# Mutations in a minibinder against a DinB-like domain-containing protein

The starting design was an 89-residue minibinder, modelled with its first and fourth helices against a DinB-like domain-containing protein from Chloroflexota. All structures and effects on binding described here were computed, and none was measured in a laboratory.

Target sequence: MPRLPDDVVPVFERFVRGPSVVREAVNGVGPAAISRPGKGGWSIRDVLVHLSDAELVRATRFRLILAEDEPAIFGFEEDRWKRKLQYLWRSPEAALALFDALRFTSAELLRQFDAKAWDRAGIHESEGPLSVRELLVRGADHAELHADQIRELRRQLEPPPG

Starting design: GFRSNAERQRYIRDKIVEGFRYIFPDEEPDLEASGYAAPDADASVESLAAFFRGRLAKGYELEAFKDMLYQLEDFFLPDDFARAKAVLD

Backbone model:
Amino acid sequence: MPRLPDDVVPVFERFVRGPSVVREAVNGVGPAAISRPGKGGWSIRDVLVHLSDAELVRATRFRLILAEDEPAIFGFEEDRWKRKLQYLWRSPEAALALFDALRFTSAELLRQFDAKAWDRAGIHESEGPLSVRELLVRGADHAELHADQIRELRRQLEPPPG
Amino acid sequence: GFRSNAERQRYIRDKIVEGFRYIFPDEEPDLEASGYAAPDADASVESLAAFFRGRLAKGYELEAFKDMLYQLEDFFLPDDFARAKAVLD
Repeated sequence: MPRLPDDVVPVFERFVRGPSVVREAVNGVGPAAISRPGKGGWSIRDVLVHLSDAELVRATRFRLILAEDEPAIFGFEEDRWKRKLQYLWRSPEAALALFDALRFTSAELLRQFDAKAWDRAGIHESEGPLSVRELLVRGADHAELHADQIRELRRQLEPPPG
Repeated sequence: GFRSNAERQRYIRDKIVEGFRYIFPDEEPDLEASGYAAPDADASVESLAAFFRGRLAKGYELEAFKDMLYQLEDFFLPDDFARAKAVLD
């Protein structure tokens, strides 16, 4: 059976925990706060929908890089996607469910590959080569970053405790 | 697409009302009192812009309504969108 490279194991565990980290951050958010934009113009709903759309892109990148030789991969502009894909009218619950499924199936897939696969890369238009290993690190960081963003939005938008 | 401009305006109005309720869930009575929630097949860009300006005069909500307008851009006729945007600038 292939094993995760030893240096990947800690970040892989962070990646796998992403769904629970996000759900813990959003737990108990009510309708008064979830759709109101904070100072940066993003609401908690926007962040949750973004997490699912960004993870759809990441999950696709994992599959392309593992199945094809140096595939072209493309970025996207987050504020444009928020606007064009109408995040205000999107379901936070569906977004969380999709994010969970994408993380679970990506982790399931990644466990099937040996050390060589982790150095396979796609070619990003502006960043150059981007490996499976680098995508994993970015994925782990991304969920944690947005969980922090959700906690900050709650501080801005919810009444103080007590 | 839309079969008429009246259908287009109704769709945009319904999206705005729904979006407003998401952003301001405790403001339902204000929407009803303003009459904006009432259907009007002939609702104009000016009527929509007046509704936005009346709610946005408080200052701190402007960016939320601008973001909602931009998310609906593709449903507007281009000249209508430009006029609605100008009211919020």

The interface centred on a target loop bearing Gln86, Tyr87, Leu88 and Trp89. Binder Lys15, Glu18, Tyr22 and Ile23 met it from helix 1, and Met68, Gln71, Leu72 and Phe75 from helix 4. Around this centre, binder Glu61, Asp67 and Asp74 formed salt bridges with target Arg36, Lys82 and Lys84, respectively.

## Phe24Gln and Gln71Glu

Checked in silico, Phe24Gln with Gln71Glu looked like a large downgrade from the starting design. Binder position 24 lost a faint contact with target Arg36. Binder Glu71 kept the glutamine's hydrogen bonds to the backbone of target Tyr87 and Leu88 and gained a salt bridge to Lys82, but lost contact with Gln86 and lay near Asp46. Repulsion from that aspartate may have contributed, although neither mutation was tested alone.

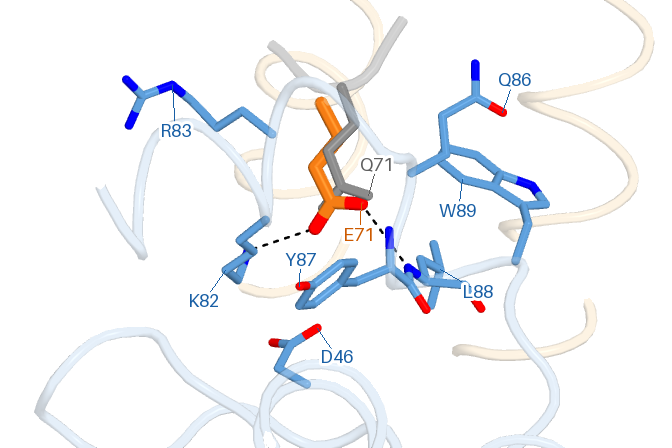
Gln71Glu, with the old side chain in gray, the new one in orange and target residues, including Asp46, Lys82 and Gln86, in blue. Each close-up shows one of several predicted models, with close polar atoms joined by dashes; the discussion ignores those that don't recur across predictions.

## Glu18Asp and Ile23Leu

Glu18Asp with Ile23Leu left predicted binding about where it was, and neither was kept. The binder's shorter Asp18 only grazed target Trp89, while Leu23 rested against target Leu88 as isoleucine had. Binder Tyr22 gained a backbone hydrogen bond to target Ser35. Both mutations preserved side-chain character, which probably explains the tolerance.

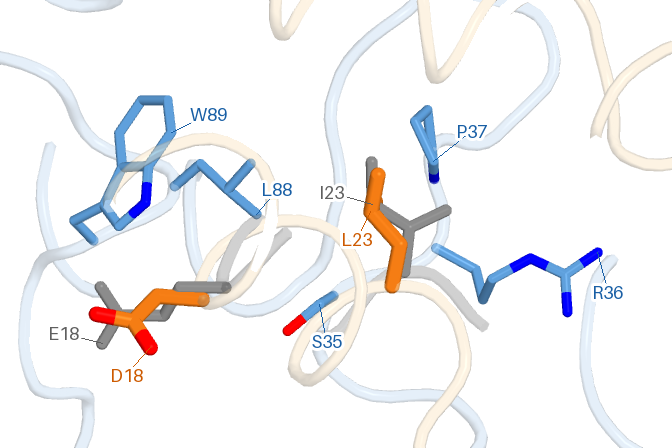
Ile23Leu and Glu18Asp, with target Ser35, Arg36, Pro37, Leu88 and Trp89.

## Gln9Phe and Ala38Glu

Against the running best, the Gln9Phe and Ala38Glu mutant roughly tied on predicted affinity and was set aside. Neither binder position, one in helix 1 and the other in a loop, had lasting contact with the target before or after.

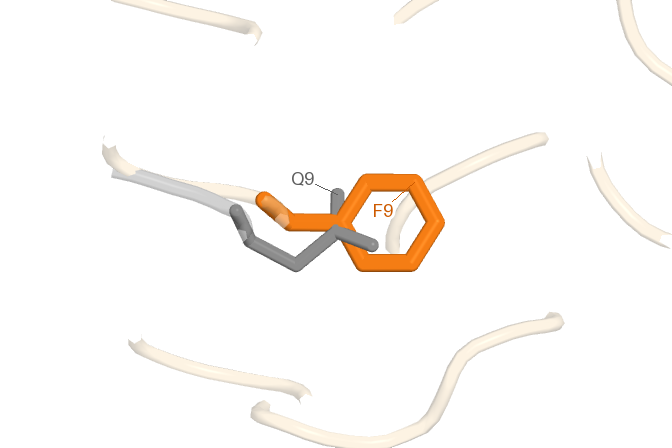
Gln9Phe, with no target residue near enough to be drawn.

## Tyr60Glu and Gln71His

Versus the running best, Tyr60Glu with Gln71His was predicted to bind worse. Binder loop position 60 exchanged a marginal contact with target Arg36 for a salt bridge. Binder His71 hydrogen-bonded to target Lys82 and Gln86 but gave up the glutamine's bonds to the Tyr87 and Leu88 backbone, and binder Ala64 left target Pro37. These losses plausibly outweighed the gains.

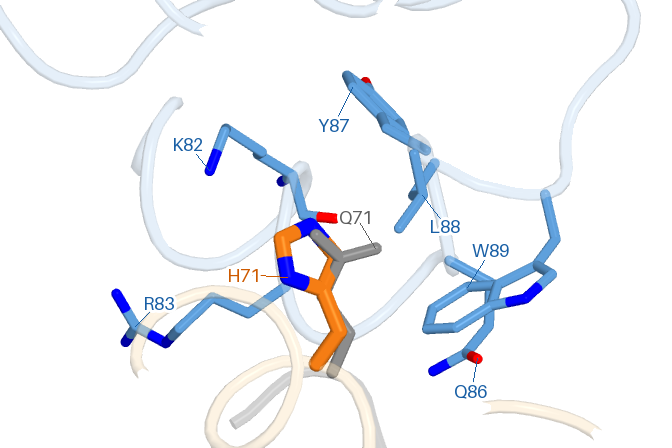
Gln71His, with target Lys82, Arg83 and Gln86 through Trp89.

## Asp67Asn and Asp74Glu

The computed affinity of the Asp67Asn and Asp74Glu mutant came out far behind the running best. The two helix 4 aspartates had paired with target Lys82 and Lys84, and the mutant could not be placed reliably. Removing one charge and extending the other may have disrupted this pairing.

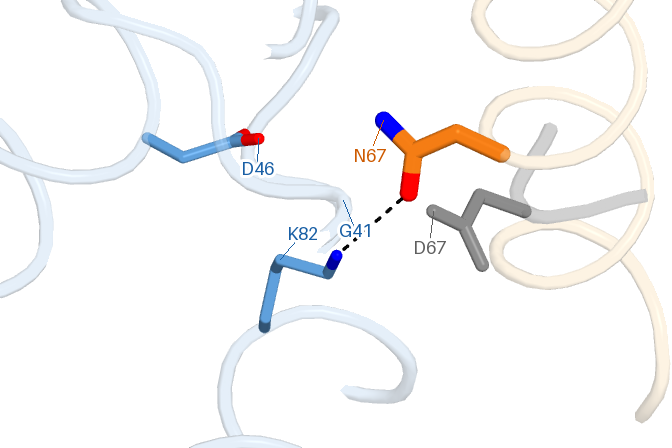
Asp67Asn, with target Gly41, Asp46 and Lys82.

## Glu63Ile and Phe75Asn

In silico, Glu63Ile with Phe75Asn looked like an upgrade, and the mutant became the running best. In binder helix 4, Ile63 settled against target Gly41, where glutamate had made no stable contact, and Asn75 replaced the phenylalanine's packing against target Gln86 with a hydrogen bond. Binder Ile23 also reached target Arg36, and binder Gln71 added a backbone hydrogen bond to Gln86. A nonpolar side chain can cover the backbone exposed at a glycine, and two amides pair readily, so either mutation could have helped.

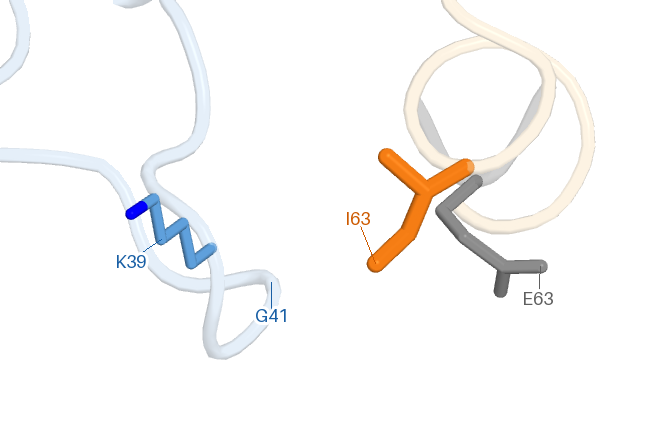
Glu63Ile, with target Lys39 and Gly41.

## Lys15Leu and Asp67Thr

Lys15Leu with Asp67Thr severely impaired predicted binding, and no dependable binding mode emerged. Binder Lys15 had hydrogen-bonded to target Gln86 and lain against Trp89, while binder Asp67 had bridged to target Lys82 despite the nearby Asp46. Leucine has no polar tip and threonine no charge, so both polar interactions were probably forfeited.

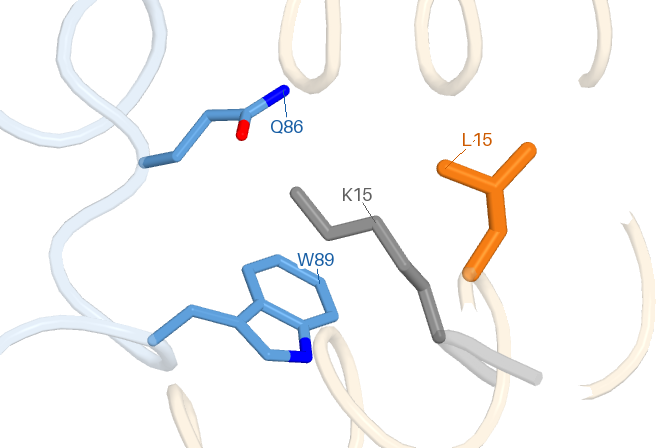
Lys15Leu, laid onto the earlier design's pose, with target Gln86 and Trp89.

## Gly19Tyr and Gln71Met

Against the running best, the Gly19Tyr and Gln71Met mutant lost heavily on modelled affinity, and its placement was uncertain. Gly19, in binder helix 1, had lain just within reach of target Leu88 and Trp89, where a tyrosine ring might not fit. Methionine resembles glutamine in length but lacks the amide suited to bonding with that loop's backbone.

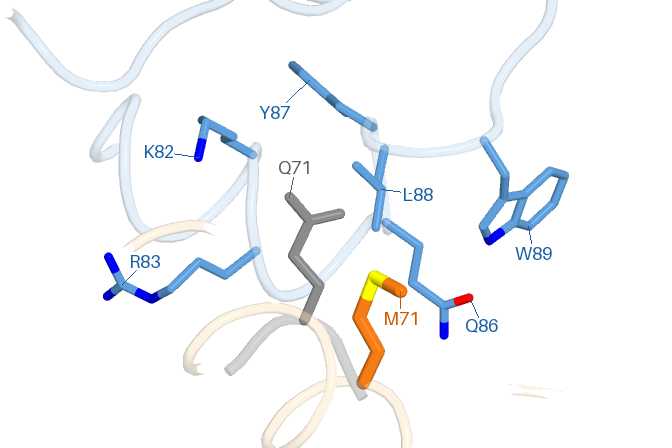
Gln71Met, with target Lys82, Arg83 and Gln86 through Trp89.

## Ile23Phe and Asp74Trp

Versus the running best, Ile23Phe with Asp74Trp was expected to bind far worse. Binder Ile23 had fitted against target Arg36 and Leu88, and binder Asp74 had paired with target Lys84. Crowding by the rings and loss of the charge were possible causes, but no trustworthy complex was available to show either.

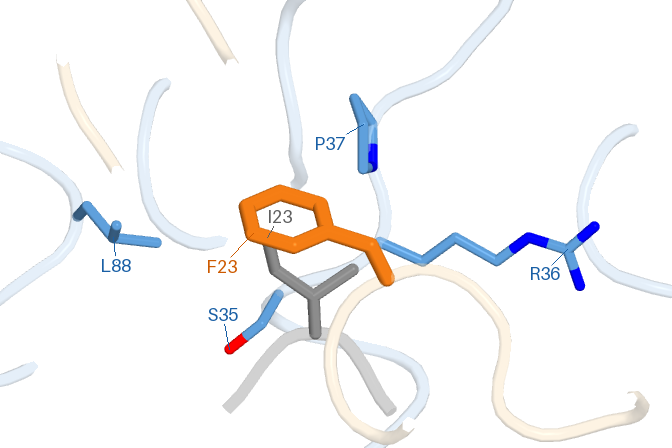
Ile23Phe, with target Ser35, Arg36, Pro37 and Leu88.

## Lys15Glu and Met68Leu

The predicted affinity of the Lys15Glu and Met68Leu mutant fell far behind the running best, and its position on the target was unresolved. Both original binder residues had contacted target Trp89, with Lys15 also bonding to target Gln86 and Met68 touching target Leu88. Charge reversal at one and branching at the other may have disturbed the fit around this loop.

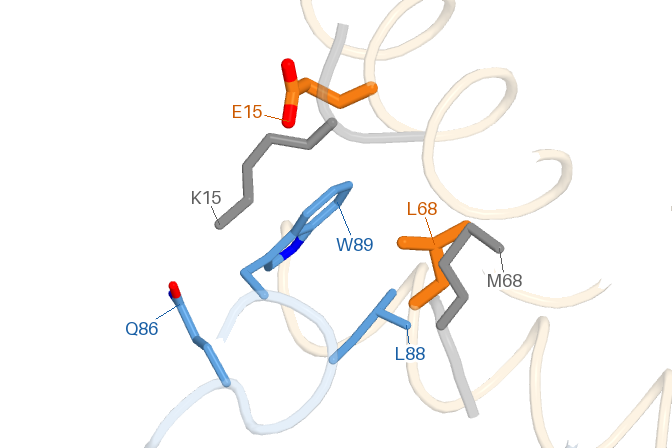
Lys15Glu and Met68Leu, with target Gln86, Leu88 and Trp89.

## Glu18Arg and Glu61Trp

Checked computationally, Glu18Arg with Glu61Trp looked like a downgrade. Binder Arg18 retained little of the glutamate's contact with target Trp89, and Trp61 lost the salt bridge to target Arg36, which binder Tyr60 engaged instead. Binder Tyr22 and Ala64 also parted from target Arg45 and Pro37, respectively. A neutral tyrosine may have been a poor substitute for an acid beside Arg36.

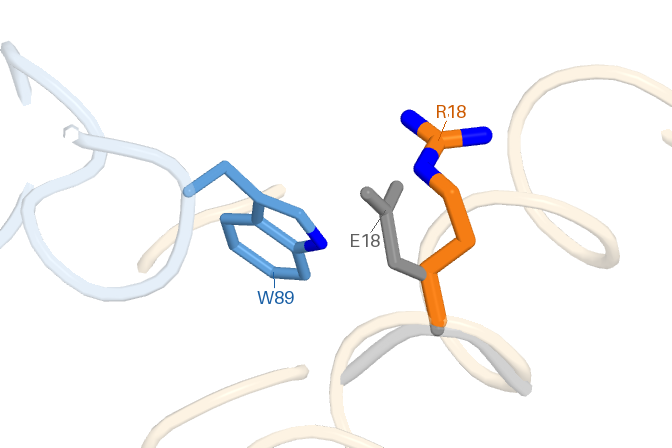
Glu18Arg, with target Trp89.

## Tyr22Leu and Tyr36Phe

Tyr22Leu with Tyr36Phe improved predicted binding, and both were carried forward. Binder Tyr22 had touched target Arg45, Leu88 and Trp89. Leucine kept only Leu88 and gained a backbone hydrogen bond to target Ser35, perhaps because a smaller side chain let helix 1 sit more comfortably. Binder loop position 36 stayed off the interface, although an indirect contribution could not be excluded.

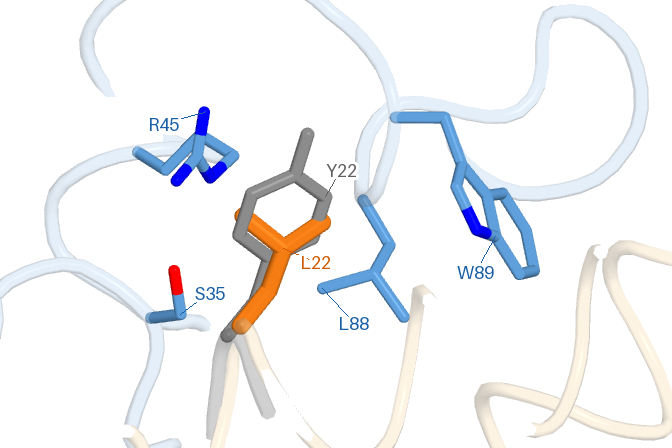
Tyr22Leu, with target Ser35, Arg45, Leu88 and Trp89.

## Tyr70Leu and Leu72Tyr

Against the running best, the Tyr70Leu and Leu72Tyr mutant lost by a wide margin on computed affinity and could not be positioned with confidence. In binder helix 4, Tyr70 had lain against target Arg83, and Leu72 against target Trp89. The exchange may have removed a useful ring beside the arginine while crowding the tryptophan.

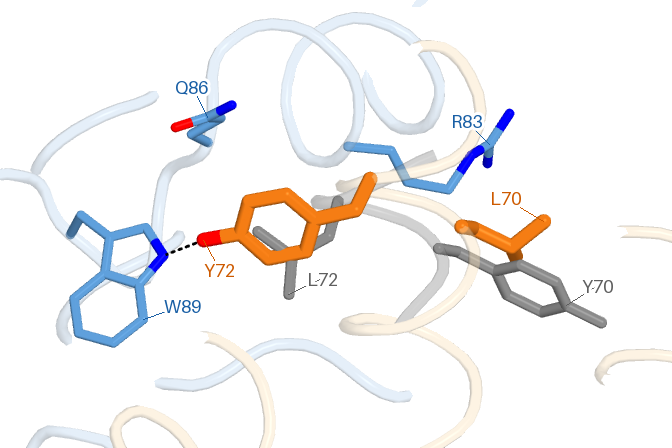
Leu72Tyr and Tyr70Leu, with target Arg83, Gln86 and Trp89.

## Glu32Arg and Asp42Glu

Versus the running best, Glu32Arg with Asp42Glu was predicted to bind better, and both were retained. Neither binder position, in helix 2 and a loop respectively, engaged the target before or after. Elsewhere, binder Ile23 gained contact with target Ser35, and binder Ala64 lost target Pro37. These contacts did not clearly explain the improvement.

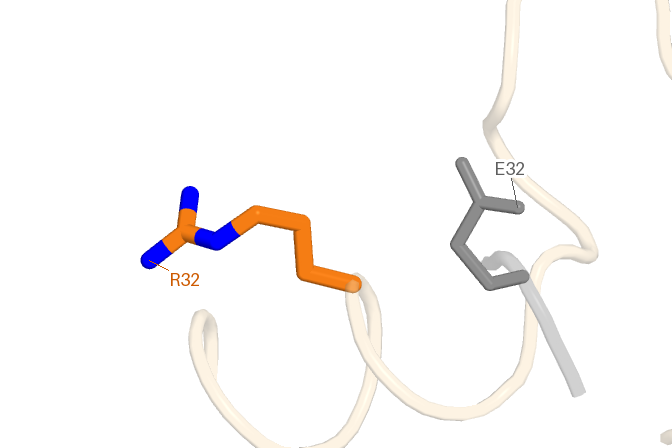
Glu32Arg, with the old binder laid onto the new pose and no target residue near enough to be drawn.

## Asp74Trp and Asn75Ser

The modelled affinity of the Asp74Trp and Asn75Ser mutant came out far behind the running best. Binder Trp74 leaned against target Lys84 without the former salt bridge, and Ser75 only brushed target Gln86, apparently too short to keep the hydrogen bond. Binder Ala64 regained target Pro37, while binder Ile23 left target Ser35. The loss of neighbouring polar interactions was the likeliest cause.

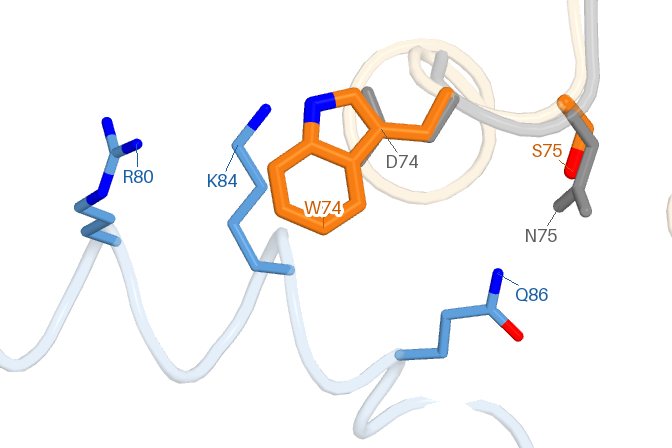
Asp74Trp and Asn75Ser, with target Arg80, Lys84 and Gln86.

## Pro25Leu and Tyr70Trp

In silico, Pro25Leu with Tyr70Trp looked like a large downgrade. Both binder positions kept their target partners, Pro31 and Ala32 for position 25 and Arg83 for position 70. However, target Arg36 exchanged binder Phe24 and Glu61 for Tyr60, and binder Ile63 lost target Gly41. A loop loosened by losing proline, or a bulkier ring on helix 4, may have shifted the interface.

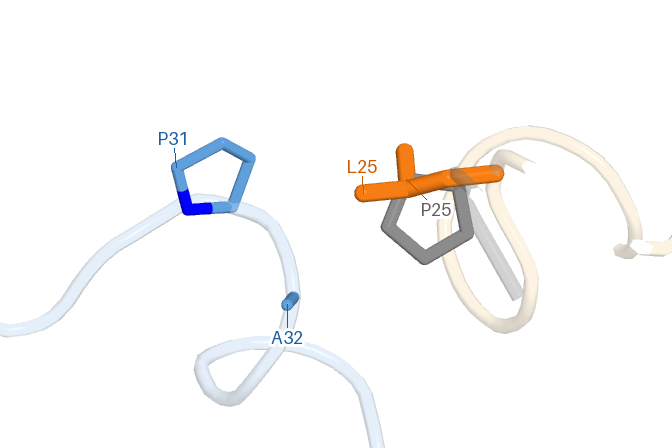
Pro25Leu, with target Pro31 and Ala32.

## The final design and the target's preferences

The best design overall combined Tyr22Leu, Glu32Arg, Tyr36Phe, Asp42Glu, Glu63Ile and Phe75Asn. It was predicted to bind far better than the start, with a confidently modelled interface.

Final design: GFRSNAERQRYIRDKIVEGFRLIFPDEEPDLRASGFAAPDAEASVESLAAFFRGRLAKGYELIAFKDMLYQLEDNFLPDDFARAKAVLD

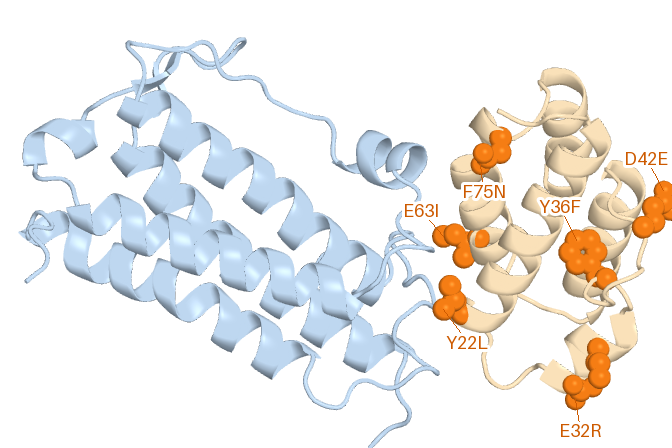
The final complex, with the target in pale blue, the binder in pale orange and side chains that differ from the start as orange spheres.

The predictions favored a binder that surrounded target Leu88 and Trp89 with moderately sized nonpolar side chains, namely Leu22, Ile23, Met68 and Leu72, supported by Glu18. They also favored hydrogen bonds to the same loop, from binder Gln71 to its backbone and from binder Lys15 and Asn75 to target Gln86. At the edges, the preferred design held acids at binder positions 61, 67 and 74, facing target Arg36, Lys82 and Lys84. Binder Pro25, Ile63 and Tyr70 completed the fit against target Pro31, Gly41 and Arg83, respectively.

The predictions disfavored mutants that replaced binder Lys15 or Gln71, neutralized any of those acids, or introduced aromatic rings at positions 19, 23 or 72. Mutants altering Pro25, Met68 or Tyr70 also fared badly. Because every mutant carried a pair of mutations, these preferences remained inferences at the level of single residues.